Designing a nanobody against a bacterial thioesterase domain

The target, a thioesterase domain-containing protein from Betaproteobacteria: MLGAMLDDVTAVLVTATLEPGAFCATLSLNTSFLAPAGVGTLNGRASFERRGANICNVRGEIWQGDTLVASAAAVCMVRRPRQAAAQVRPDR

The starting nanobody (VHH): EVQLVESGGGLVQAGGSLRLSCAASGSSSRIYGIGWYRQAPGKQRVVVASILIYGLLLYSNSVKGRFTISRDNAKNTVYLQMNSLKPEDTAVYYCWLYDSGHTNYWGQGTQVTVSS

The predicted pose of the binder on its target:
């Protein structure tokens, strides 16, 4: 489903920018389904709208060729096991 | 269990190039991300470049335009072409794999040293 793809691509962008041991939990995902998808490859895009130390706002998109098929606004919480906060860079 | 083996590190003069390789082996869930982190002495490990799910590419700002990540799915290998190397690129470079089960896998690291 397109909704699952949008959740994946937004959360993975956040996770891929975090320090080892930190991860992302999606708090909300507000999706818009904009065009039907045909047979063939779907591509994902994601970017930060805001990147805080603990909360990130991320835009996700699913494209087929030059057609924007779906988009989402995600709110992601950064989770850090134990006492790893001293190595966090809040502006990232 | 996934195993990652890096190669291609070494000593190079500033302005030079290196190509890193990371061979992935073992059983794994679907790959959500594969790429490279680096750690300079006394610094934390930070992302360099990754290939993420659904064709999303990620580069840190410090390497955009100089480094290119690519993947050979048939060989289960990811490459990092590093051009226009600078002394600040000196670090241990780690291969990273993140799967659909949310498990992180790391290689042993390969040293890259860029001399002026």
């Amino acid at each position: 489903m397109l909704g699952a793809m949008l959740d994946d691509v937004t959360a993975v962008l956040v996770t891929a920018t975090l320090e080892p041991g930190a991860f992302c939990a999606t708090l909300s995902l507000n999706t818009s389904f904009l065009a039907p998808a045909g047979v063939g490859t779907l591509n994902g895009r994601a970017s930060f709208e805001r990147r805080g130390a603990n909360i990130c706002n991320v835009r996700g998109e699913i494209w087929q060729g030059d057609t924007l098929v779906a988009s989402a606004a995600a709110v992601c919480m950064v989770r850090r096991p134990r006492q790893a906060a001293a190595q966090v860079r809040p502006d990232r | 269990e996934v195993q990652l083996v890096e190669s291609g590190g070494g000593l190079v003069q500033a302005g030079g190039s290196l190509r890193l390789s990371c061979a992935a082996s073992g059983s794994s869930s679907r790959i959500y991300g594969i790429g490279w982190y680096r750690q300079a002495p006394g610094k934390q490990r930070v992302v360099v470049a990754s290939i993420l799910i659904y064709g999303l590419l990620l580069y840190s700002n410090s390497v955009k335009g100089r480094f290119t990540i690519s993947r050979d799915n048939a060989k289960n290998t990811v490459y990092l072409q590093m051009n226009s190397l600078k002394p600040e690129d000196t670090a241990v470079y780690y291969c990273w794999l993140y799967d659909s089960g949310h498990t992180n896998y790391w290689g042993q690291g390969t040293q890259v040293t860029v001399s002026s």

The site centres on a largely hydrophobic stretch of target helix from Met5 to Thr17, flanked by the loop around Pro20 and the strand from Asn43 to Ala46. The nanobody meets it with all three CDR loops and some framework residues. Numbering runs sequentially along each chain and follows no antibody scheme.

All structures and binding outcomes here are computed estimates, and none has been measured. Every mutation is in the nanobody, and each variant is compared with the baseline, the best design up to that point.

What does Y98V do in CDR3, where Tyr98 rests against the target's Thr15?

Result: The modelled interface deteriorates sharply, and no reliable binding pose emerges. Valine is probably too short to cover the helix as the ring does. Tyr98 stays.

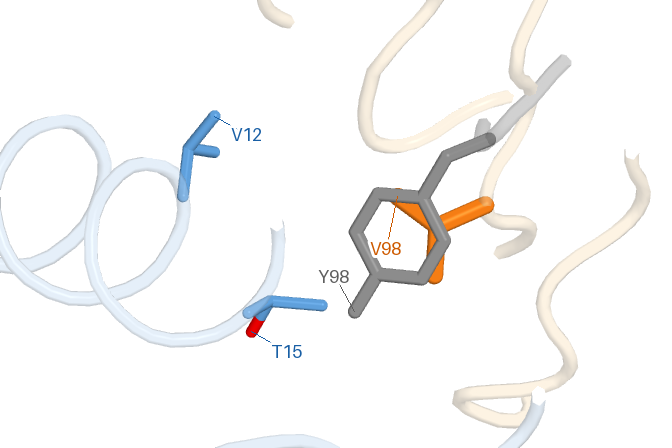
Y98V beside Val12 and Thr15, with the old side chain gray, the new one orange and target residues blue. Only one of the repeated predictions is pictured each time, with dashes for its possible hydrogen bonds; some don't hold up in repeat predictions, and the text doesn't count them.

What comes of N104H, at a CDR3 asparagine with no consistent target contact?

Result: Predicted affinity rises, and this variant becomes the baseline. His104 only grazes the target's Thr15, so the contacts leave the gain largely unexplained.

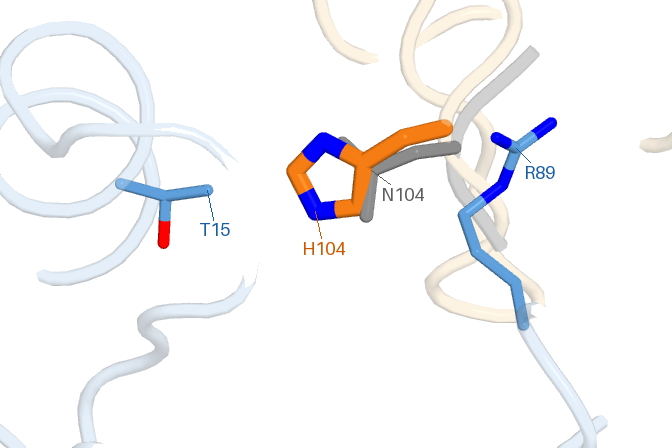
N104H with target residues Thr15 and Arg89.

In CDR2, Leu52 lies against the target's Val12 and Ala16. How does L52D fare?

Result: Predicted affinity falls steeply, and the model cannot place the nanobody with confidence. A charged carboxylate would have to shed water to sit on these nonpolar side chains, which is the likely cost. Leu52 is kept.

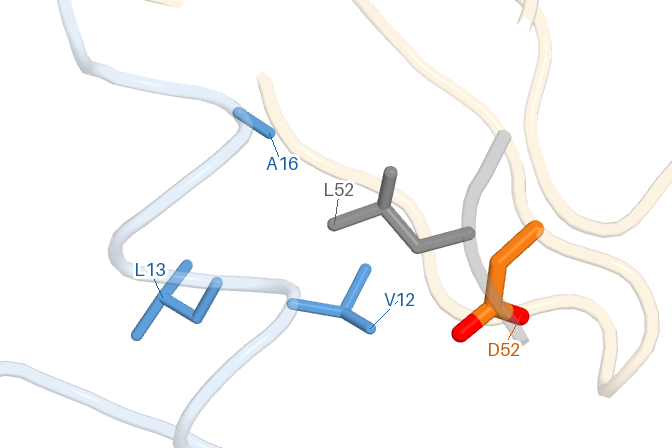
L52D laid onto the baseline pose, near target Val12, Leu13 and Ala16.

Also in CDR2, Leu56 contacts the target's Val9 and Arg45, while Leu58 contacts Ala16 and Thr17. What happens with L56F+L58Y?

Result: The modelled interface improves, and both mutations enter the baseline. Phe56 keeps the old partners and adds the target's Leu13, Gly44 and Ala46, while Tyr58 lies on Leu13 and Thr17. Elsewhere, the nanobody's Tyr32 gives up Val12 but hydrogen-bonds to Asp8, Tyr98 reaches Val12, and His104 meets Gly21. Fuller packing between helix and strand may be responsible, though this variant cannot divide the credit between the mutations.

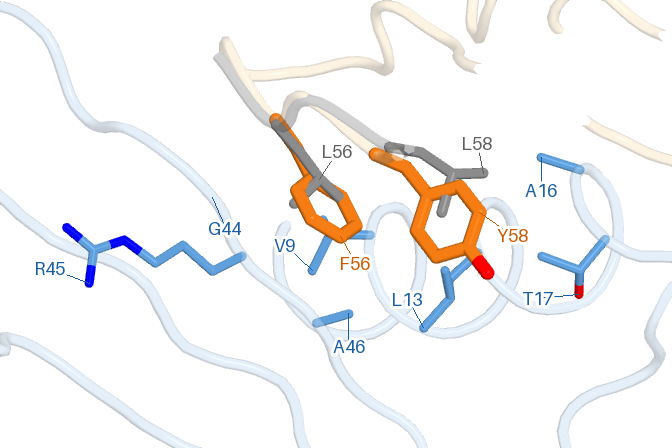
L56F+L58Y among target Val9, Leu13, Ala16, Thr17 and Gly44 to Ala46.

Gly55 of CDR2 only brushes the target's Asn43 and Gly44. What is the effect of G55S?

Result: Predicted affinity is about level, so Gly55 remains. Serine makes the same faint contacts, suggesting that a small side chain fits here but adds little.

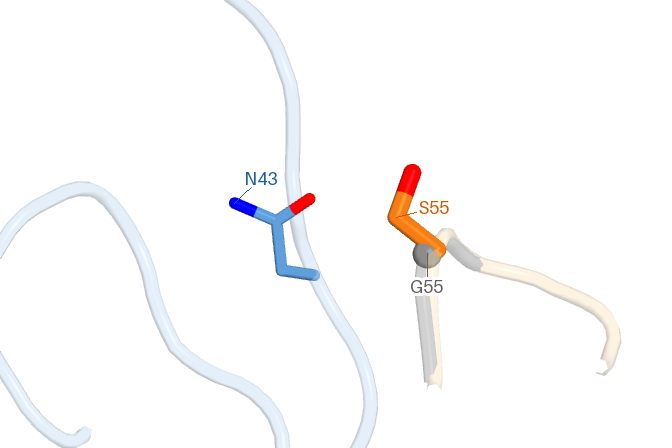
G55S next to target Asn43.

What about G55Y, which puts a ring on that same lightly touching glycine?

Result: The modelled interface is essentially unchanged, and the baseline stands. Tyr55 settles against the target's Thr41 and Asn43, but covering these polar residues at the edge of the site seems to be worth little.

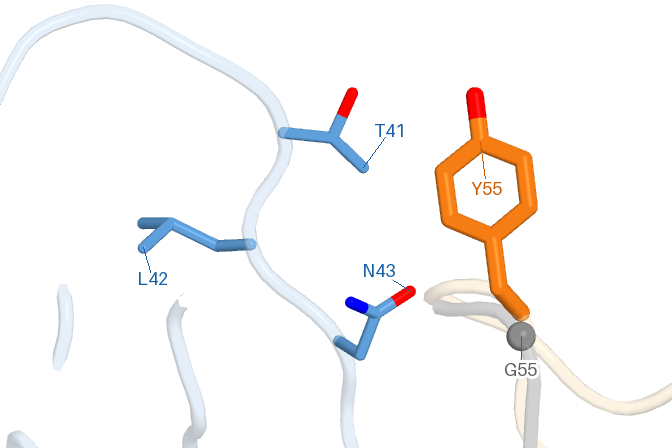
G55Y with target Thr41, Leu42 and Asn43.

Tyr54 of CDR2 packs against the target's Met5, Asp8 and Asn43, hydrogen-bonds to Asp8, and forms a backbone-to-backbone hydrogen bond with Gly44. What follows from Y54G?

Result: There is a large fall in predicted affinity, with no dependable pose, so Tyr54 stays. Glycine removes all the side-chain packing and may also loosen the backbone that pairs with the target strand.

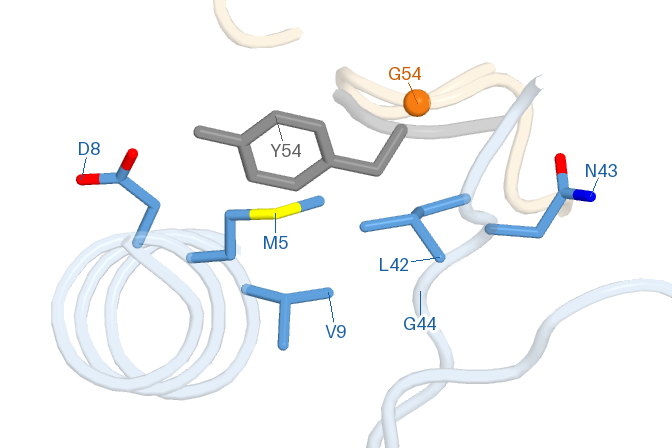
Y54G laid onto the baseline pose, near target Met5, Asp8, Asn43 and Gly44.

Phe56 sits among the target's Val9, Leu13, Gly44, Arg45 and Ala46. How does F56Y, which adds one hydroxyl, compare?

Result: The modelled interface deteriorates greatly, and Phe56 is retained. Tyr56 gains a hydrogen bond to the backbone of Ala46 but loses Gly44, and the nanobody's His104 leaves Gly21. The new bond probably does not repay the cost of fitting a polar group into this mostly hydrophobic pocket.

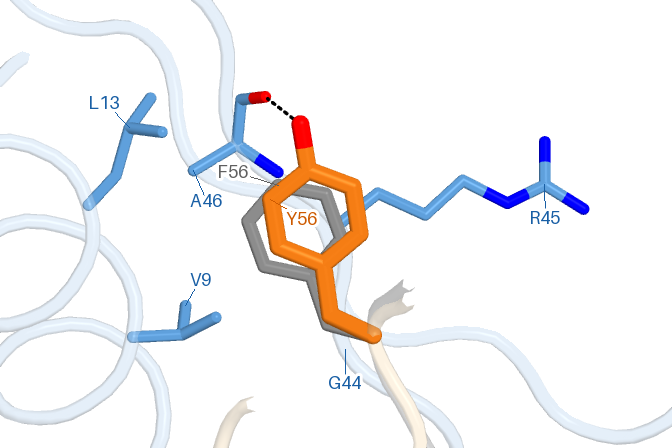
F56Y among target Val9, Leu13 and Gly44 to Ala46.

Tyr58 covers the target's Leu13 and Thr17. What does the reversion Y58L do?

Result: Predicted affinity holds roughly steady, and the baseline keeps Tyr58. Leu58 contacts only Leu13. Since the ring here is dispensable, the earlier gain from L56F+L58Y probably comes mainly from Phe56.

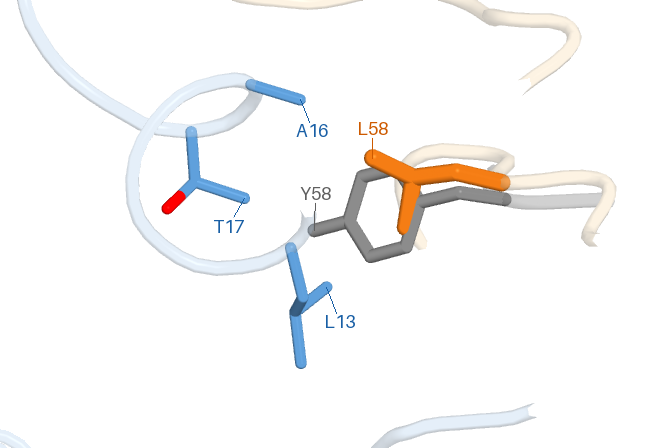
Y58L beside target Leu13, Ala16 and Thr17.

Ile53 of CDR2 skims the target's Asp8, Val9 and Val12, while Phe56 lies between helix and strand. How does I53V+F56L turn out?

Result: Predicted affinity falls, and neither mutation is adopted. Val53 packs more closely on those three residues, but Leu56 no longer reaches Gly44. Elsewhere in the nanobody, Tyr32 trades packing on Asp8 for Val12, Leu52 gains Leu13, Tyr98 loses Val12, and His104 loses Gly21. Losing the Phe56 ring is a plausible cause, although a contribution from Val53 cannot be excluded.

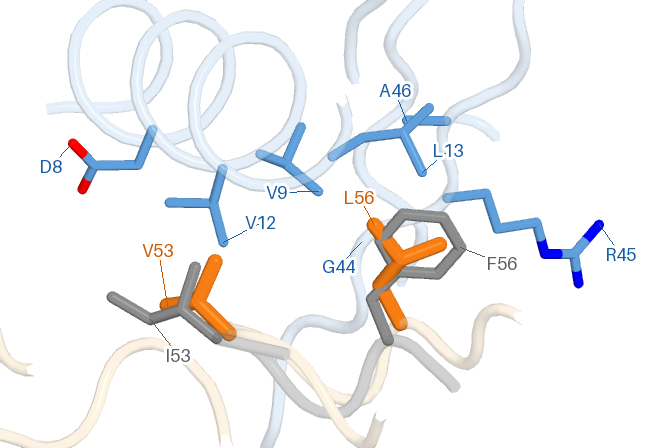
I53V+F56L with target Asp8, Val9, Val12, Leu13 and Gly44 to Ala46.

What does G55N bring to the glycine that lightly touches the target's Asn43 and Gly44?

Result: The modelled interface is no better or worse to speak of, and Gly55 stays. Asn55 hydrogen-bonds to Asn43, but an exposed bond like this may simply replace one made with water.

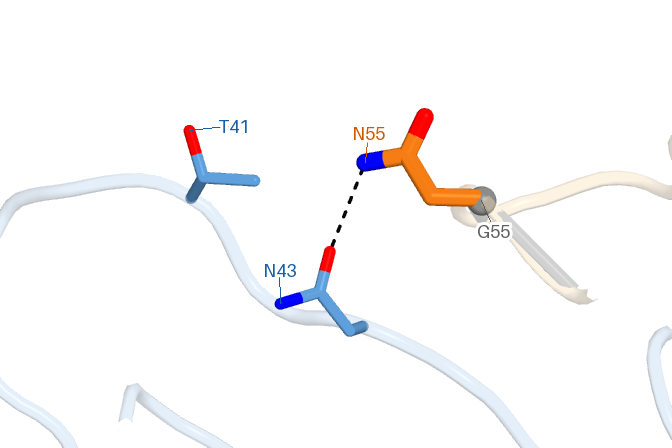
G55N near target Thr41 and Asn43.

How does I53H affect the spot where Ile53 makes light contact with the target's Asp8, Val9 and Val12?

Result: Predicted affinity falls a long way, so Ile53 is kept. His53 still grazes Asp8 and Val9, and the nanobody's Tyr32 picks up Val12. These small shifts do not explain the loss, though a polar ring may fit poorly so close to the helix.

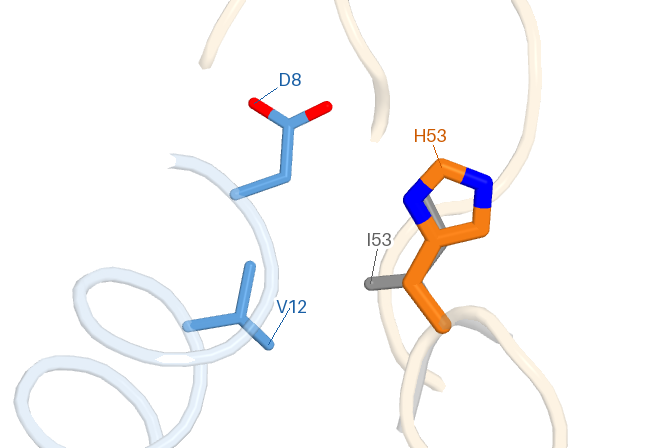
I53H beside target Asp8 and Val12.

What happens when Y54N puts an amide in place of the ring that contacts the target's Met5, Asp8 and Asn43?

Result: The modelled interface deteriorates severely, leaving no trustworthy pose, and the baseline is unchanged. Asparagine can form hydrogen bonds, but it probably lacks the nonpolar surface to cover Met5.

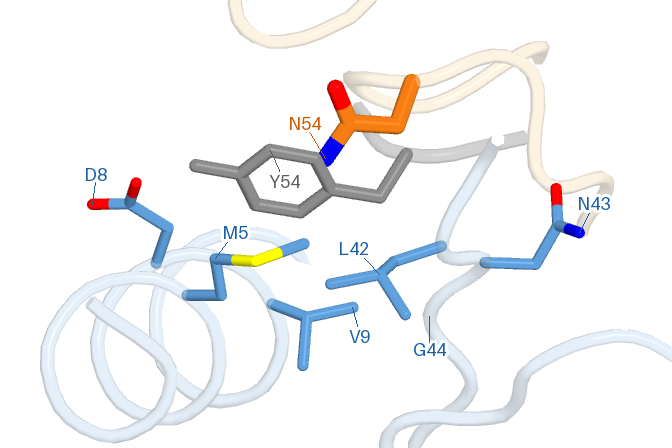
Y54N laid onto the baseline pose, near target Met5, Asp8, Asn43 and Gly44.

Tyr54 both packs against the target's Asp8 and hydrogen-bonds to it. What about Y54S, with a hydroxyl on a much shorter side chain?

Result: Again predicted affinity falls sharply and the pose is uncertain, so Tyr54 remains. A hydroxyl without hydrophobic bulk appears to be insufficient here.

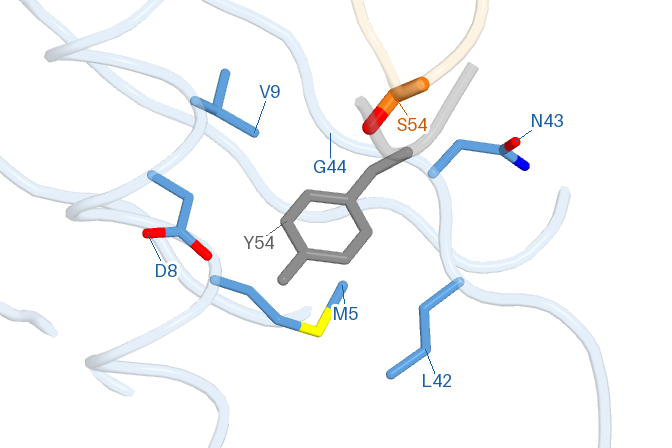
Y54S with target Met5, Asp8, Asn43 and Gly44.

In CDR1, Arg30 makes only glancing contact with the target's Asp8. What does R30K do?

Result: Predicted affinity hardly moves, and Arg30 is retained. Lys30 keeps the positive charge but has no lasting target contact, suggesting that the original touch contributes little.

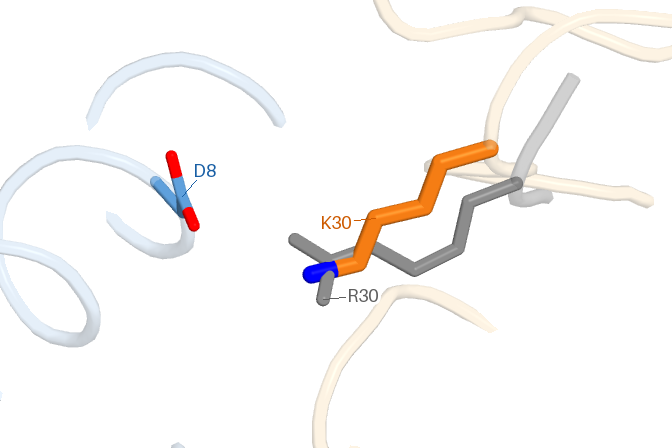
R30K and target Asp8.

His104 rests on Gly21 in the target loop. How does H104Q fare?

Result: The modelled interface improves, making this the new baseline. Gln104 hydrogen-bonds to the backbone of Gly21 and Ala22. Such small residues leave their backbone accessible, and a long, flexible amide seems better able to reach it than histidine or the shorter asparagine.

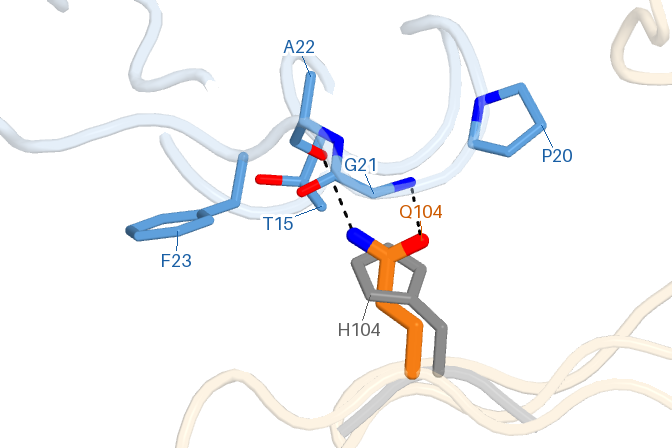
H104Q with target Thr15 and Pro20 to Phe23.

What comes of L52F, which enlarges the leucine lying on the target's Val12 and Ala16?

Result: Predicted affinity falls, and Leu52 stays. Phe52 adds the target's Leu13 and the nanobody's Tyr54 gains Val9, but framework Tyr37 loses its hydrogen bond to the backbone of Leu18. The ring may be bulky enough to shift the nanobody on the helix.

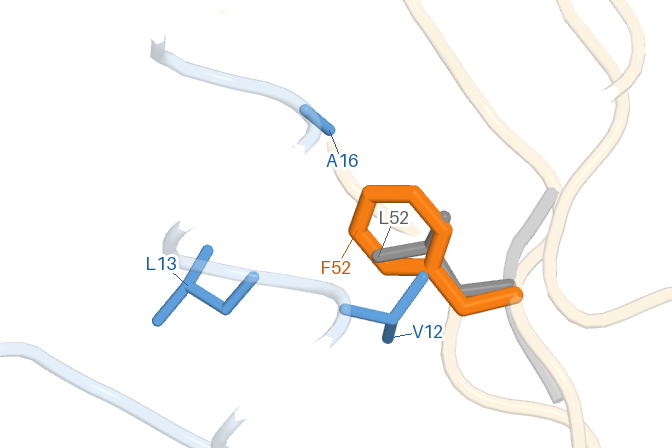
L52F against target Val12, Leu13 and Ala16.

In this baseline, Tyr54 packs on the target's Met5 and Asp8 and hydrogen-bonds to Asp8 and the Gly44 backbone. What is the effect of Y54L?

Result: The modelled interface is about as good as before, and Tyr54 is kept. Leu54 loses Asp8 but packs on Met5, Asn43 and Gly44 and preserves the backbone bond, while neighbouring Ile53 closes onto Asp8 and Val9. Set beside glycine, asparagine and serine, this suggests that hydrophobic bulk matters more here than the bond to Asp8.

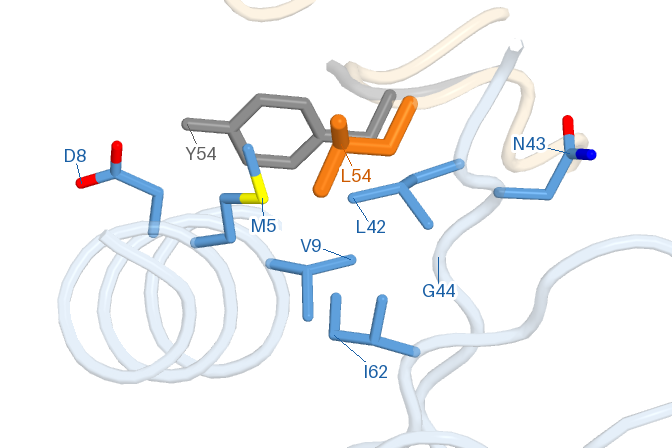
Y54L among target Met5, Asp8, Val9, Asn43, Gly44 and Ile62.

The best design overall carries L56F+L58Y+N104Q, with a confidently modelled interface and a predicted affinity far above that of the starting nanobody.

Its sequence: EVQLVESGGGLVQAGGSLRLSCAASGSSSRIYGIGWYRQAPGKQRVVVASILIYGFLYYSNSVKGRFTISRDNAKNTVYLQMNSLKPEDTAVYYCWLYDSGHTQYWGQGTQVTVSS

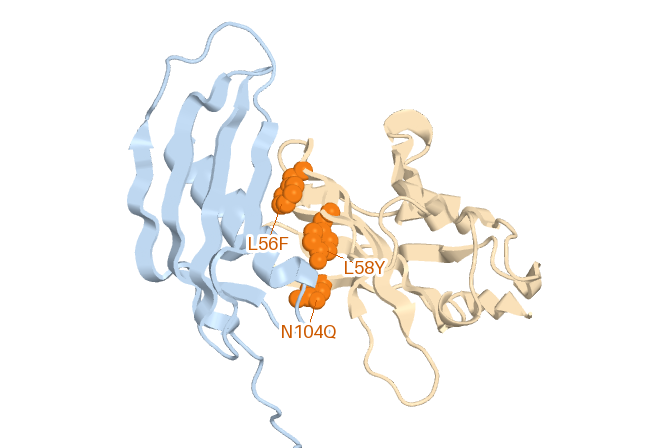
The final complex, with the target pale blue, the nanobody pale orange and side chains that differ from the start as orange spheres.

Against this target, the predictions favor well-fitted hydrophobic side chains along the helix and its junction with the strand. In the nanobody, that means leucine at 52 over Val12 and Ala16, tyrosine or leucine at 54 against Met5 with its backbone bonded to Gly44, phenylalanine at 56 between Val9, Leu13 and the strand, and tyrosine at 98 over Val12 and Thr15. At the target loop, they favor glutamine at 104, bonded to the Gly21 and Ala22 backbone. The nanobody's Tyr32, Tyr37, Arg45, Val47, Trp96 and Trp106 also make contacts but are untested, while positions 30, 55 and 58 tolerate the substitutions tried.

The predictions argue against charge or an aromatic ring at 52, histidine at 53, small or short polar residues at 54, an added hydroxyl at 56 and shrinking 98 to valine. An extra contact or hydrogen bond alone is no guarantee of higher predicted affinity.